Shaping a nanobody against an actinomycete polyketide cyclase

This site on a polyketide cyclase from Actinomycetes asks a binder to cover nonpolar surface while accommodating the charges and backbone groups around it. A helical stretch rich in leucine and isoleucine lies near strands and proline-containing loops, with lysines close by. Burying hydrocarbon is generally favorable, but any polar group buried along with it needs a partner to replace the water it loses.

Target sequence: MIEVTRTAKAAPERVWALLSDIEKWPALLPTFNQITRLDGTGPIGIGTKFDVRQPGLPKAVYQITDWEPGKLFTWQSQAPGVVTTASHRVEPTADGTRIVLTLDWTGPLARISTLLLGRKARRYVSSEAEHIAQAAEDGEGTD

Starting nanobody (VHH): QVQLVESGGGLVQPGRSLRLSCAASGYDFSLLFLAWYRQAPGKQRELVASISDDGITYYADSVKGRFTISRDNGKNTVYLQMNSLKPEDTAVYYCNVFMYDYWGQGTQVTVSS

Modelled complex:
Amino acid sequence: MIEVTRTAKAAPERVWALLSDIEKWPALLPTFNQITRLDGTGPIGIGTKFDVRQPGLPKAVYQITDWEPGKLFTWQSQAPGVVTTASHRVEPTADGTRIVLTLDWTGPLARISTLLLGRKARRYVSSEAEHIAQAAEDGEGTD
Amino acid sequence: QVQLVESGGGLVQPGRSLRLSCAASGYDFSLLFLAWYRQAPGKQRELVASISDDGITYYADSVKGRFTISRDNGKNTVYLQMNSLKPEDTAVYYCNVFMYDYWGQGTQVTVSS
């Protein structure tokens, strides 16, 4: 399992607003080329699906499996022989926010997926945490 | 949609070599992770070899040292070089985009005297 922690000198609500606005990620995060919501226009929640395209990674459909506004969301992608699970947590701190991003592969091909994708995935998750934190911090002084 | 077309199968004697090819279209090939699977009669489809977009490879233990996966991004093609073929390598070989449900129609490899 990959786990990345990054602190941000920004309010947890600002960090969550950036993190939870998933369709805006390609404009904010260099690790996403395109994200397209596959179902309706209602509030995001458990069951919402996205077509996700990332540089150097297979195209994937991710579905929300846990949605706790202001705190946490988790999504999963199902592929032949492997499930990718990623969680996104926002935790208040005394002077800001702690961002905790995780990624895990399960199933018969999980070990092969780790071999082929593990270094790139760790780089991408680290970059995502960094860019979310930086964007949140950049916005704190000016609304 | 990704389209995958395998070729290069045939009937060969034990100890000989074959080279399989898979041409891909409908997506930026340089971003794809490619795999070869095989399925023998009465058996489940099994992963044989895979290659990432940046050249990291995996081989099943049964083929390691005998088979080589490679890619040519200029020709949108992935290859499987199969040396020292054995009767147990007899199967339909399928090209696949790794972690996707995109498959070619397969190419038959038969290793028999």
């Amino acid at each position: 399992m990959i786990e990345v922690t990054r602190t941000a000198k920004a309010a947890p609500e600002r960090v969550w607003a950036l993190l939870s606005d998933i369709e805006k990620w390609p404009a904010l995060l260099p690790t996403f080329n395109q994200i397209t919501r596959l179902d309706g226009t209602g509030p995001i929640g458990i069951g919402t699906k996205f077509d996700v395209r990332q540089p150097g990674l297979p195209k994937a459909v991710y579905q929300i499996t846990d949605w706790e506004p202001g705190k946490l969301f988790t999504w999963q992608s199902q592929a032949p022989g492997v499930v990718t699970t990623a969680s996104h947590r926002v935790e208040p701190t005394a002077d800001g926010t702690r961002i905790v991003l995780t990624l895990d592969w399960t199933g018969p091909l999980a070990r092969i997926s780790t071999l082929l994708l593990g270094r790139k995935a760790r780089r991408y998750v680290s970059s995502e945490a960094e860019h979310i934190a930086q964007a949140a911090e950049d916005g704190e002084g000016t609304d | 949609q990704v389209q995958l077309v395998e070729s290069g199968g045939g009937l060969v004697q034990p100890g000989r070599s074959l080279r399989l090819s898979c041409a891909a279209s409908g997506y930026d090939f340089s971003l794809l992770f490619l795999a070869w699977y095989r399925q023998a009669p009465g058996k489940q489809r099994e992963l044989v070899a895979s290659i990432s977009d940046d050249g990291i490879t995996y081989y099943a233990d049964s083929v390691k040292g005998r088979f080589t996966i490679s890619r040519d991004n200029g020709k949108n093609t992935v290859y499987l070089q199969m040396n020292s073929l054995k009767p147990e390598d007899t199967a339909v070989y399928y090209c696949n985009v790794f972690m996707y449900d995109y498959w070619g129609q397969g190419t038959q490899v038969t290793v028999s005297s």

All structures and binding effects described here are computed, and none comes from an experiment. Residues are numbered sequentially along each chain, without an antibody numbering scheme.

In the starting model, binder residues F33, L47, I56, Y58 and F98 cover the target's helical patch of I112, L115, L116 and L117. Binder D53 forms a salt bridge with target K120. In CDR3, M99 rests against target A79, V82 and L117, while Y100 lies on target P58 and hydrogen bonds to the backbone of K59. This design is the first running best, and each mutant is made from and compared with the running best of its turn.

The first mutant combines Y27R in CDR1 with S50Y in CDR2, and predicted affinity decreases. Beforehand, Y27 has no consistent contact and S50 only grazes target I112 and L116. The mutant cannot be placed reliably on the target. Tyrosine may crowd the helix, but the effects of the two mutations cannot be separated, and both are dropped.

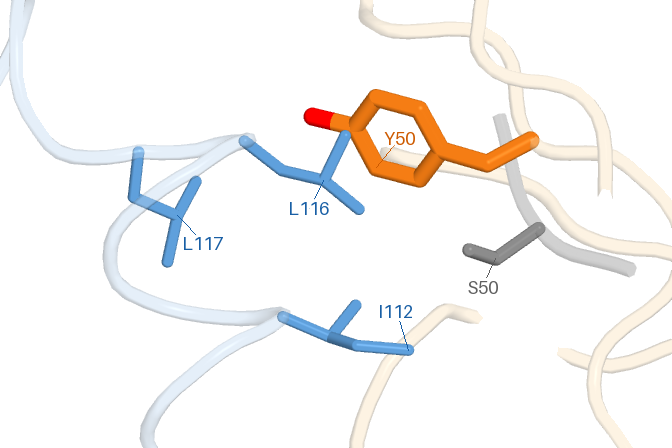
S50Y beside target I112, L116 and L117, with the old side chain in gray, the new one in orange and target residues in blue. In every panel, a dashed line is a polar contact in that particular model; the discussion ignores those that don't recur across predictions.

D53T, in CDR2, is predicted to weaken binding. Threonine cannot reproduce the aspartate's salt bridge with target K120, and no dependable bound arrangement emerges. The charge pair probably helps locate this loop, so D53 stays.

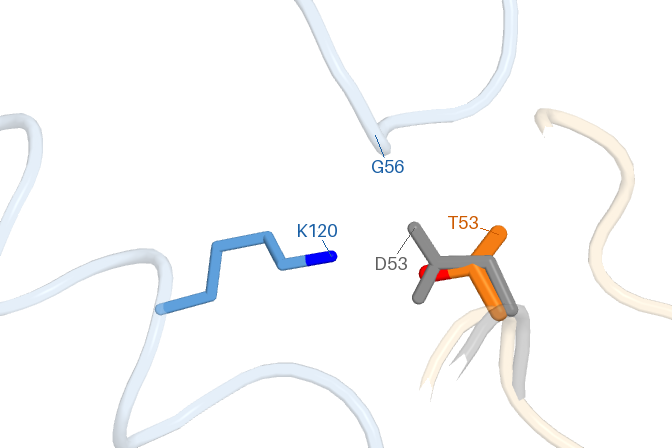
D53T laid onto the earlier design's pose, with target G56 and K120.

Next door, D54E is favored by the calculation. The aspartate has no stable partner, whereas the glutamate forms a salt bridge with target R123. One extra methylene plausibly brings the same negative charge within reach of the arginine. This mutant becomes the running best.

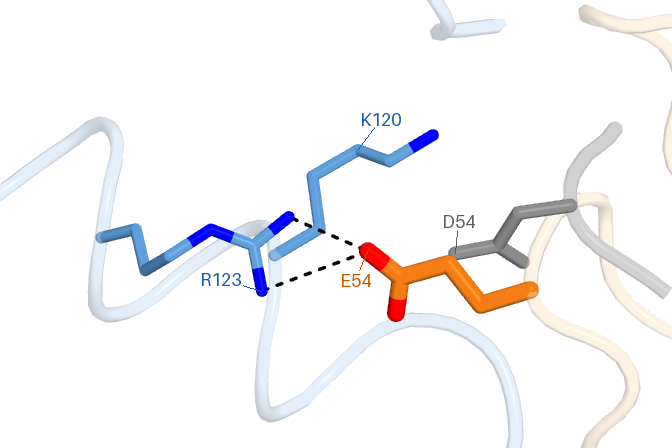
D54E with target K120 and R123.

With E54I, predicted affinity decreases sharply. The carboxylate that pairs with target R123 is gone, and the nanobody's placement becomes uncertain. Losing the bridge is unlikely to be the whole explanation, since the starting design docks without it. A nonpolar side chain branched close to the backbone may also suit this loop poorly. E54 is retained.

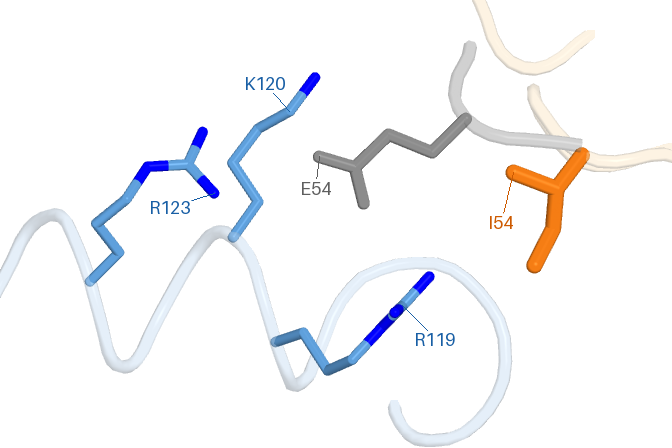
E54I with target R119, K120 and R123.

Together, F33Q in CDR1 and E54M in CDR2 are predicted to strengthen binding. F33 touches target L116 and L117, while Q33 keeps only L117, and M54 gives up the R123 bridge without finding another partner. Elsewhere, the backbone of binder L31 gains a hydrogen bond to target K120, and binder Y102 settles against target P58. Binder M99 loses target A79, and binder Y100 loses its bond to the backbone of target K59. The interface seems to shift as a whole, and this result alone cannot credit either mutation. Both are carried forward.

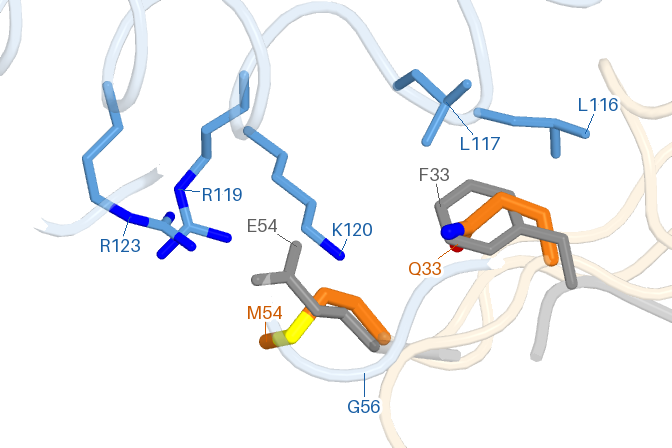
F33Q and E54M with target G56, L116, L117, R119, K120 and R123.

The reversion M54E leaves predicted affinity essentially unchanged. Glutamate restores the salt bridge with target R123 where methionine makes no lasting contact, so the bridge appears to add little once Q33 is present. Its attraction may be offset by the cost of drawing both charges partly out of water. The running best keeps M54.

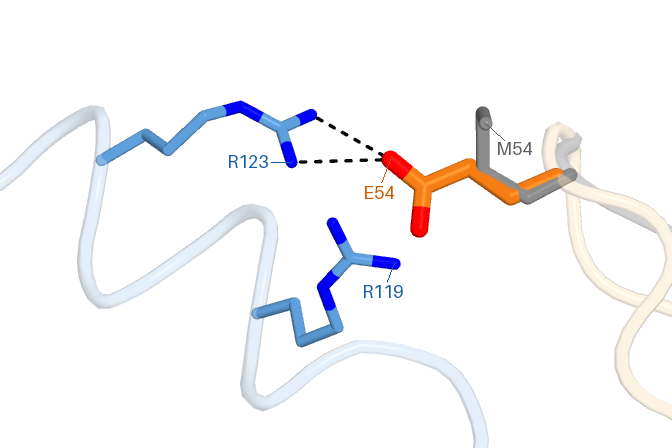
M54E with target R119 and R123.

The other reversion, Q33F, is strongly disfavored by the calculation. Phenylalanine reaches target L116 and K120 as well as L117, but the hydrogen bond from the binder's L31 backbone to K120 disappears. The ring may obstruct the lysine's approach to that backbone, at a cost its broader packing does not repay. Taken together, the reversions point to Q33 as the source of the double mutant's gain, and it stays.

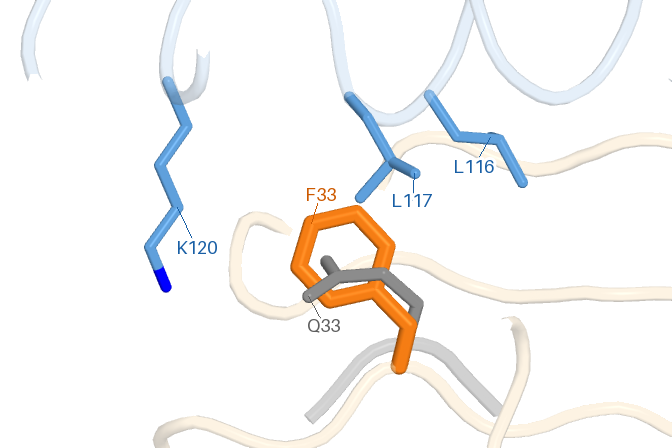
Q33F with target L116, L117 and K120.

L32W, in CDR1, is predicted to diminish binding. Leucine sits against target L57 and P58, whereas tryptophan only skims these residues and G56. Binder Y100 gains contact with target L57 and A60, and binder Y102 bonds to the backbone of target K59, evidently without making up the difference. The indole may be too bulky to settle against this target loop, and L32 is kept.

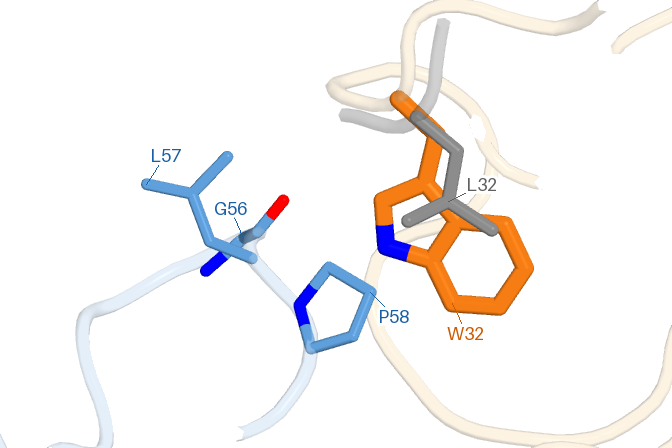
L32W with target G56, L57 and P58.

Pairing L32G in CDR1 with Y58K in CDR2 brings a large decrease in predicted affinity. Glycine removes the side chain that meets target L57 and P58, while lysine puts a charge in place of the ring covering target I112 and L115. The modelled complex is too uncertain to show new contacts. Lost nonpolar packing at either position could be responsible, and neither mutation is adopted.

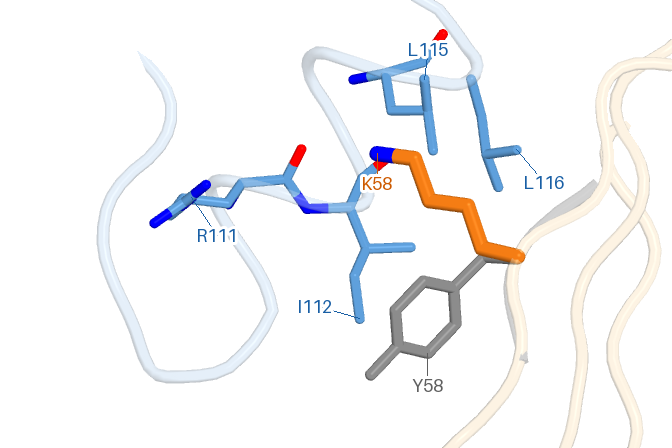
Y58K superimposed on the earlier design's pose, with target R111, I112, L115 and L116.

S50M is predicted to weaken binding greatly. Methionine makes full contact with target I112 and L116, which serine merely brushes, but binder framework residue L47 loses its contact with I112. The longer side chain may fill an apparent gap only by pushing neighboring surfaces apart. The running best stands.

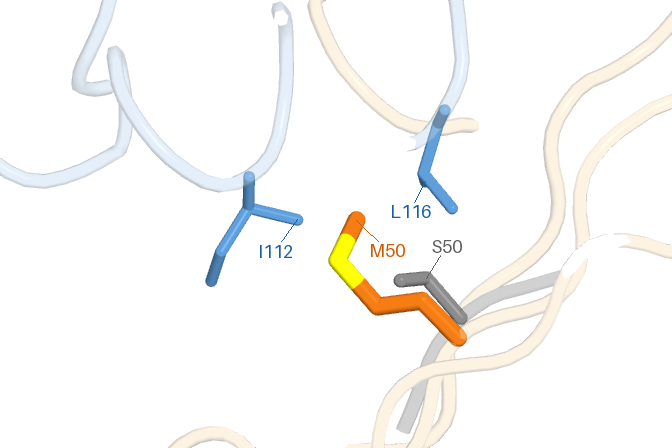
S50M with target I112 and L116.

The combination of L31H in CDR1 and S50N in CDR2 is heavily disfavored by the calculation. In the running best, L31 touches target G56 and bonds through its backbone to target K120, while S50 lies lightly against the helix. The mutant has no trustworthy pose, so contacts cannot show which mutation does the harm. Both are discarded.

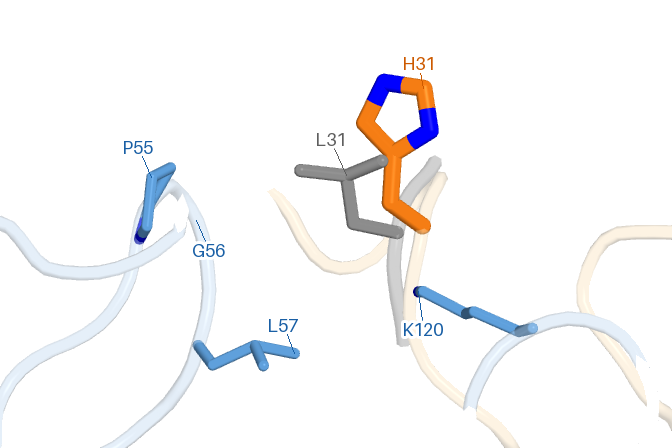
L31H laid onto the earlier design's pose, with target P55, G56, L57 and K120.

L31A makes no appreciable difference to predicted affinity. Alanine preserves both the contact with target G56 and the backbone hydrogen bond to target K120. This suggests that the position contributes through atoms in or near the main chain, with little need for leucine's tip. With no gain from the change, L31 remains.

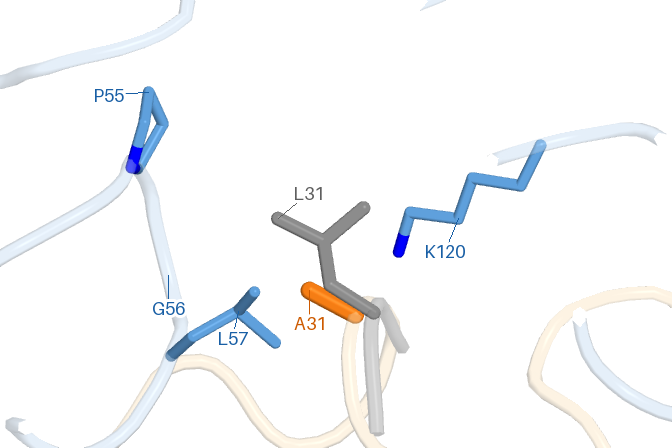
L31A with target P55, G56, L57 and K120.

When L31Y is combined with I56F in CDR2, predicted affinity decreases steeply. Aromatic rings replace the leucine beside target G56 and the isoleucine on target L115 and L116, and the model no longer settles on a convincing complex. Either ring might be too large for its space, but neither is tested alone. The running best is unchanged.

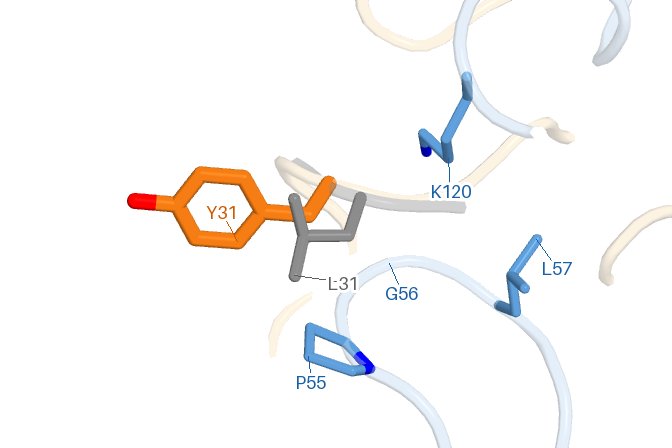
L31Y with target P55, G56, L57 and K120.

S50H on its own is predicted to diminish binding severely. Serine's glancing contact with target I112 and L116 gives way to a complex with no well-defined pose. Alongside the methionine result, this suggests that position 50 has little room, a reading also consistent with the tyrosine and asparagine double mutants. S50 is kept.

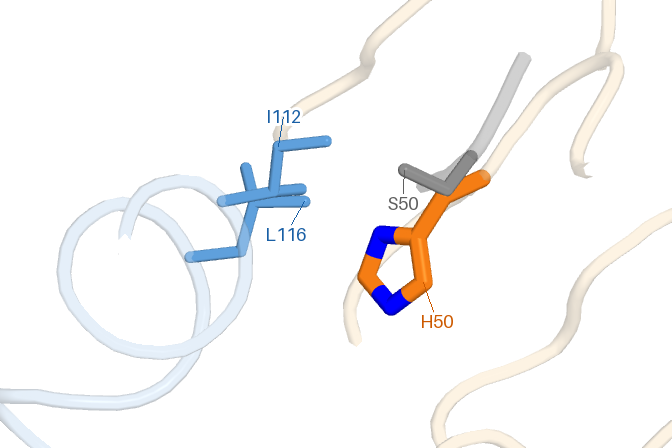
S50H with target I112 and L116.

F98Y, in CDR3, is predicted to boost binding. Phenylalanine lies against target L109, I112, S113 and L116. Tyrosine covers I112, S113, L116 and L117, and adds hydrogen bonds to the backbone of L109 and S113 and to the S113 side chain. Around it, binder L32 gains contact with target G56, binder S50 with target L116 and binder M99 with target A79, while binder Y102 leaves target P58. The hydroxyl probably satisfies polar groups within a largely nonpolar patch while the ring keeps its place. The mutation is carried forward.

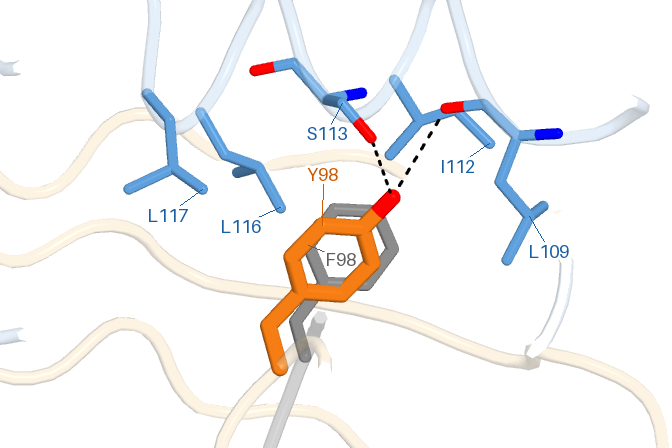
F98Y with target L109, I112, S113, L116 and L117.

This mutant is the overall best, differing from the start by F33Q, D54M and F98Y. It is strongly favored over the starting design by the calculation, although confidence in its predicted interface is only moderate.

Final sequence: QVQLVESGGGLVQPGRSLRLSCAASGYDFSLLQLAWYRQAPGKQRELVASISDMGITYYADSVKGRFTISRDNGKNTVYLQMNSLKPEDTAVYYCNVYMYDYWGQGTQVTVSS

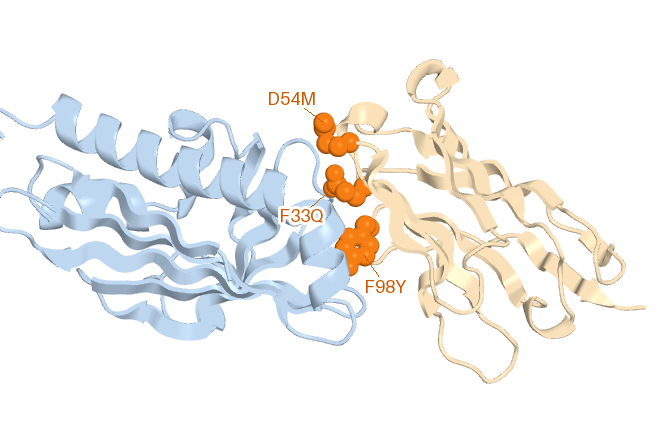
The whole final complex, with the target in pale blue, the binder in pale orange and side chains that differ from the start as orange spheres.

Against this target, the predictions favor nonpolar coverage of the helix combined with well-placed polar groups. Binder position 98 is best served by tyrosine, which both packs and hydrogen bonds around target S113. Target K120 is met by an aspartate at binder 53 and by the backbone of binder 31, with glutamine preferred to phenylalanine at nearby position 33. Binder L47, I56 and Y58 extend the cover on the helix, L32 and Y100 meet the target's G56 to K59 loop, and M99 reaches target A79, V82 and W105, though most of these roles rest on modelled contacts alone.

The predictions also favor restraint in size: serine at binder 50, leucine or alanine at 31, and leucine over tryptophan at 32. With Q33 present, position 54 accepts methionine or glutamate, so a salt bridge to target R123 looks optional, while isoleucine is disfavored in the one setting tried. The main changes the calculations argue against are enlarging position 50, removing the charge at 53, and adding hydrophobic contact at the expense of the backbone hydrogen bond to target K120.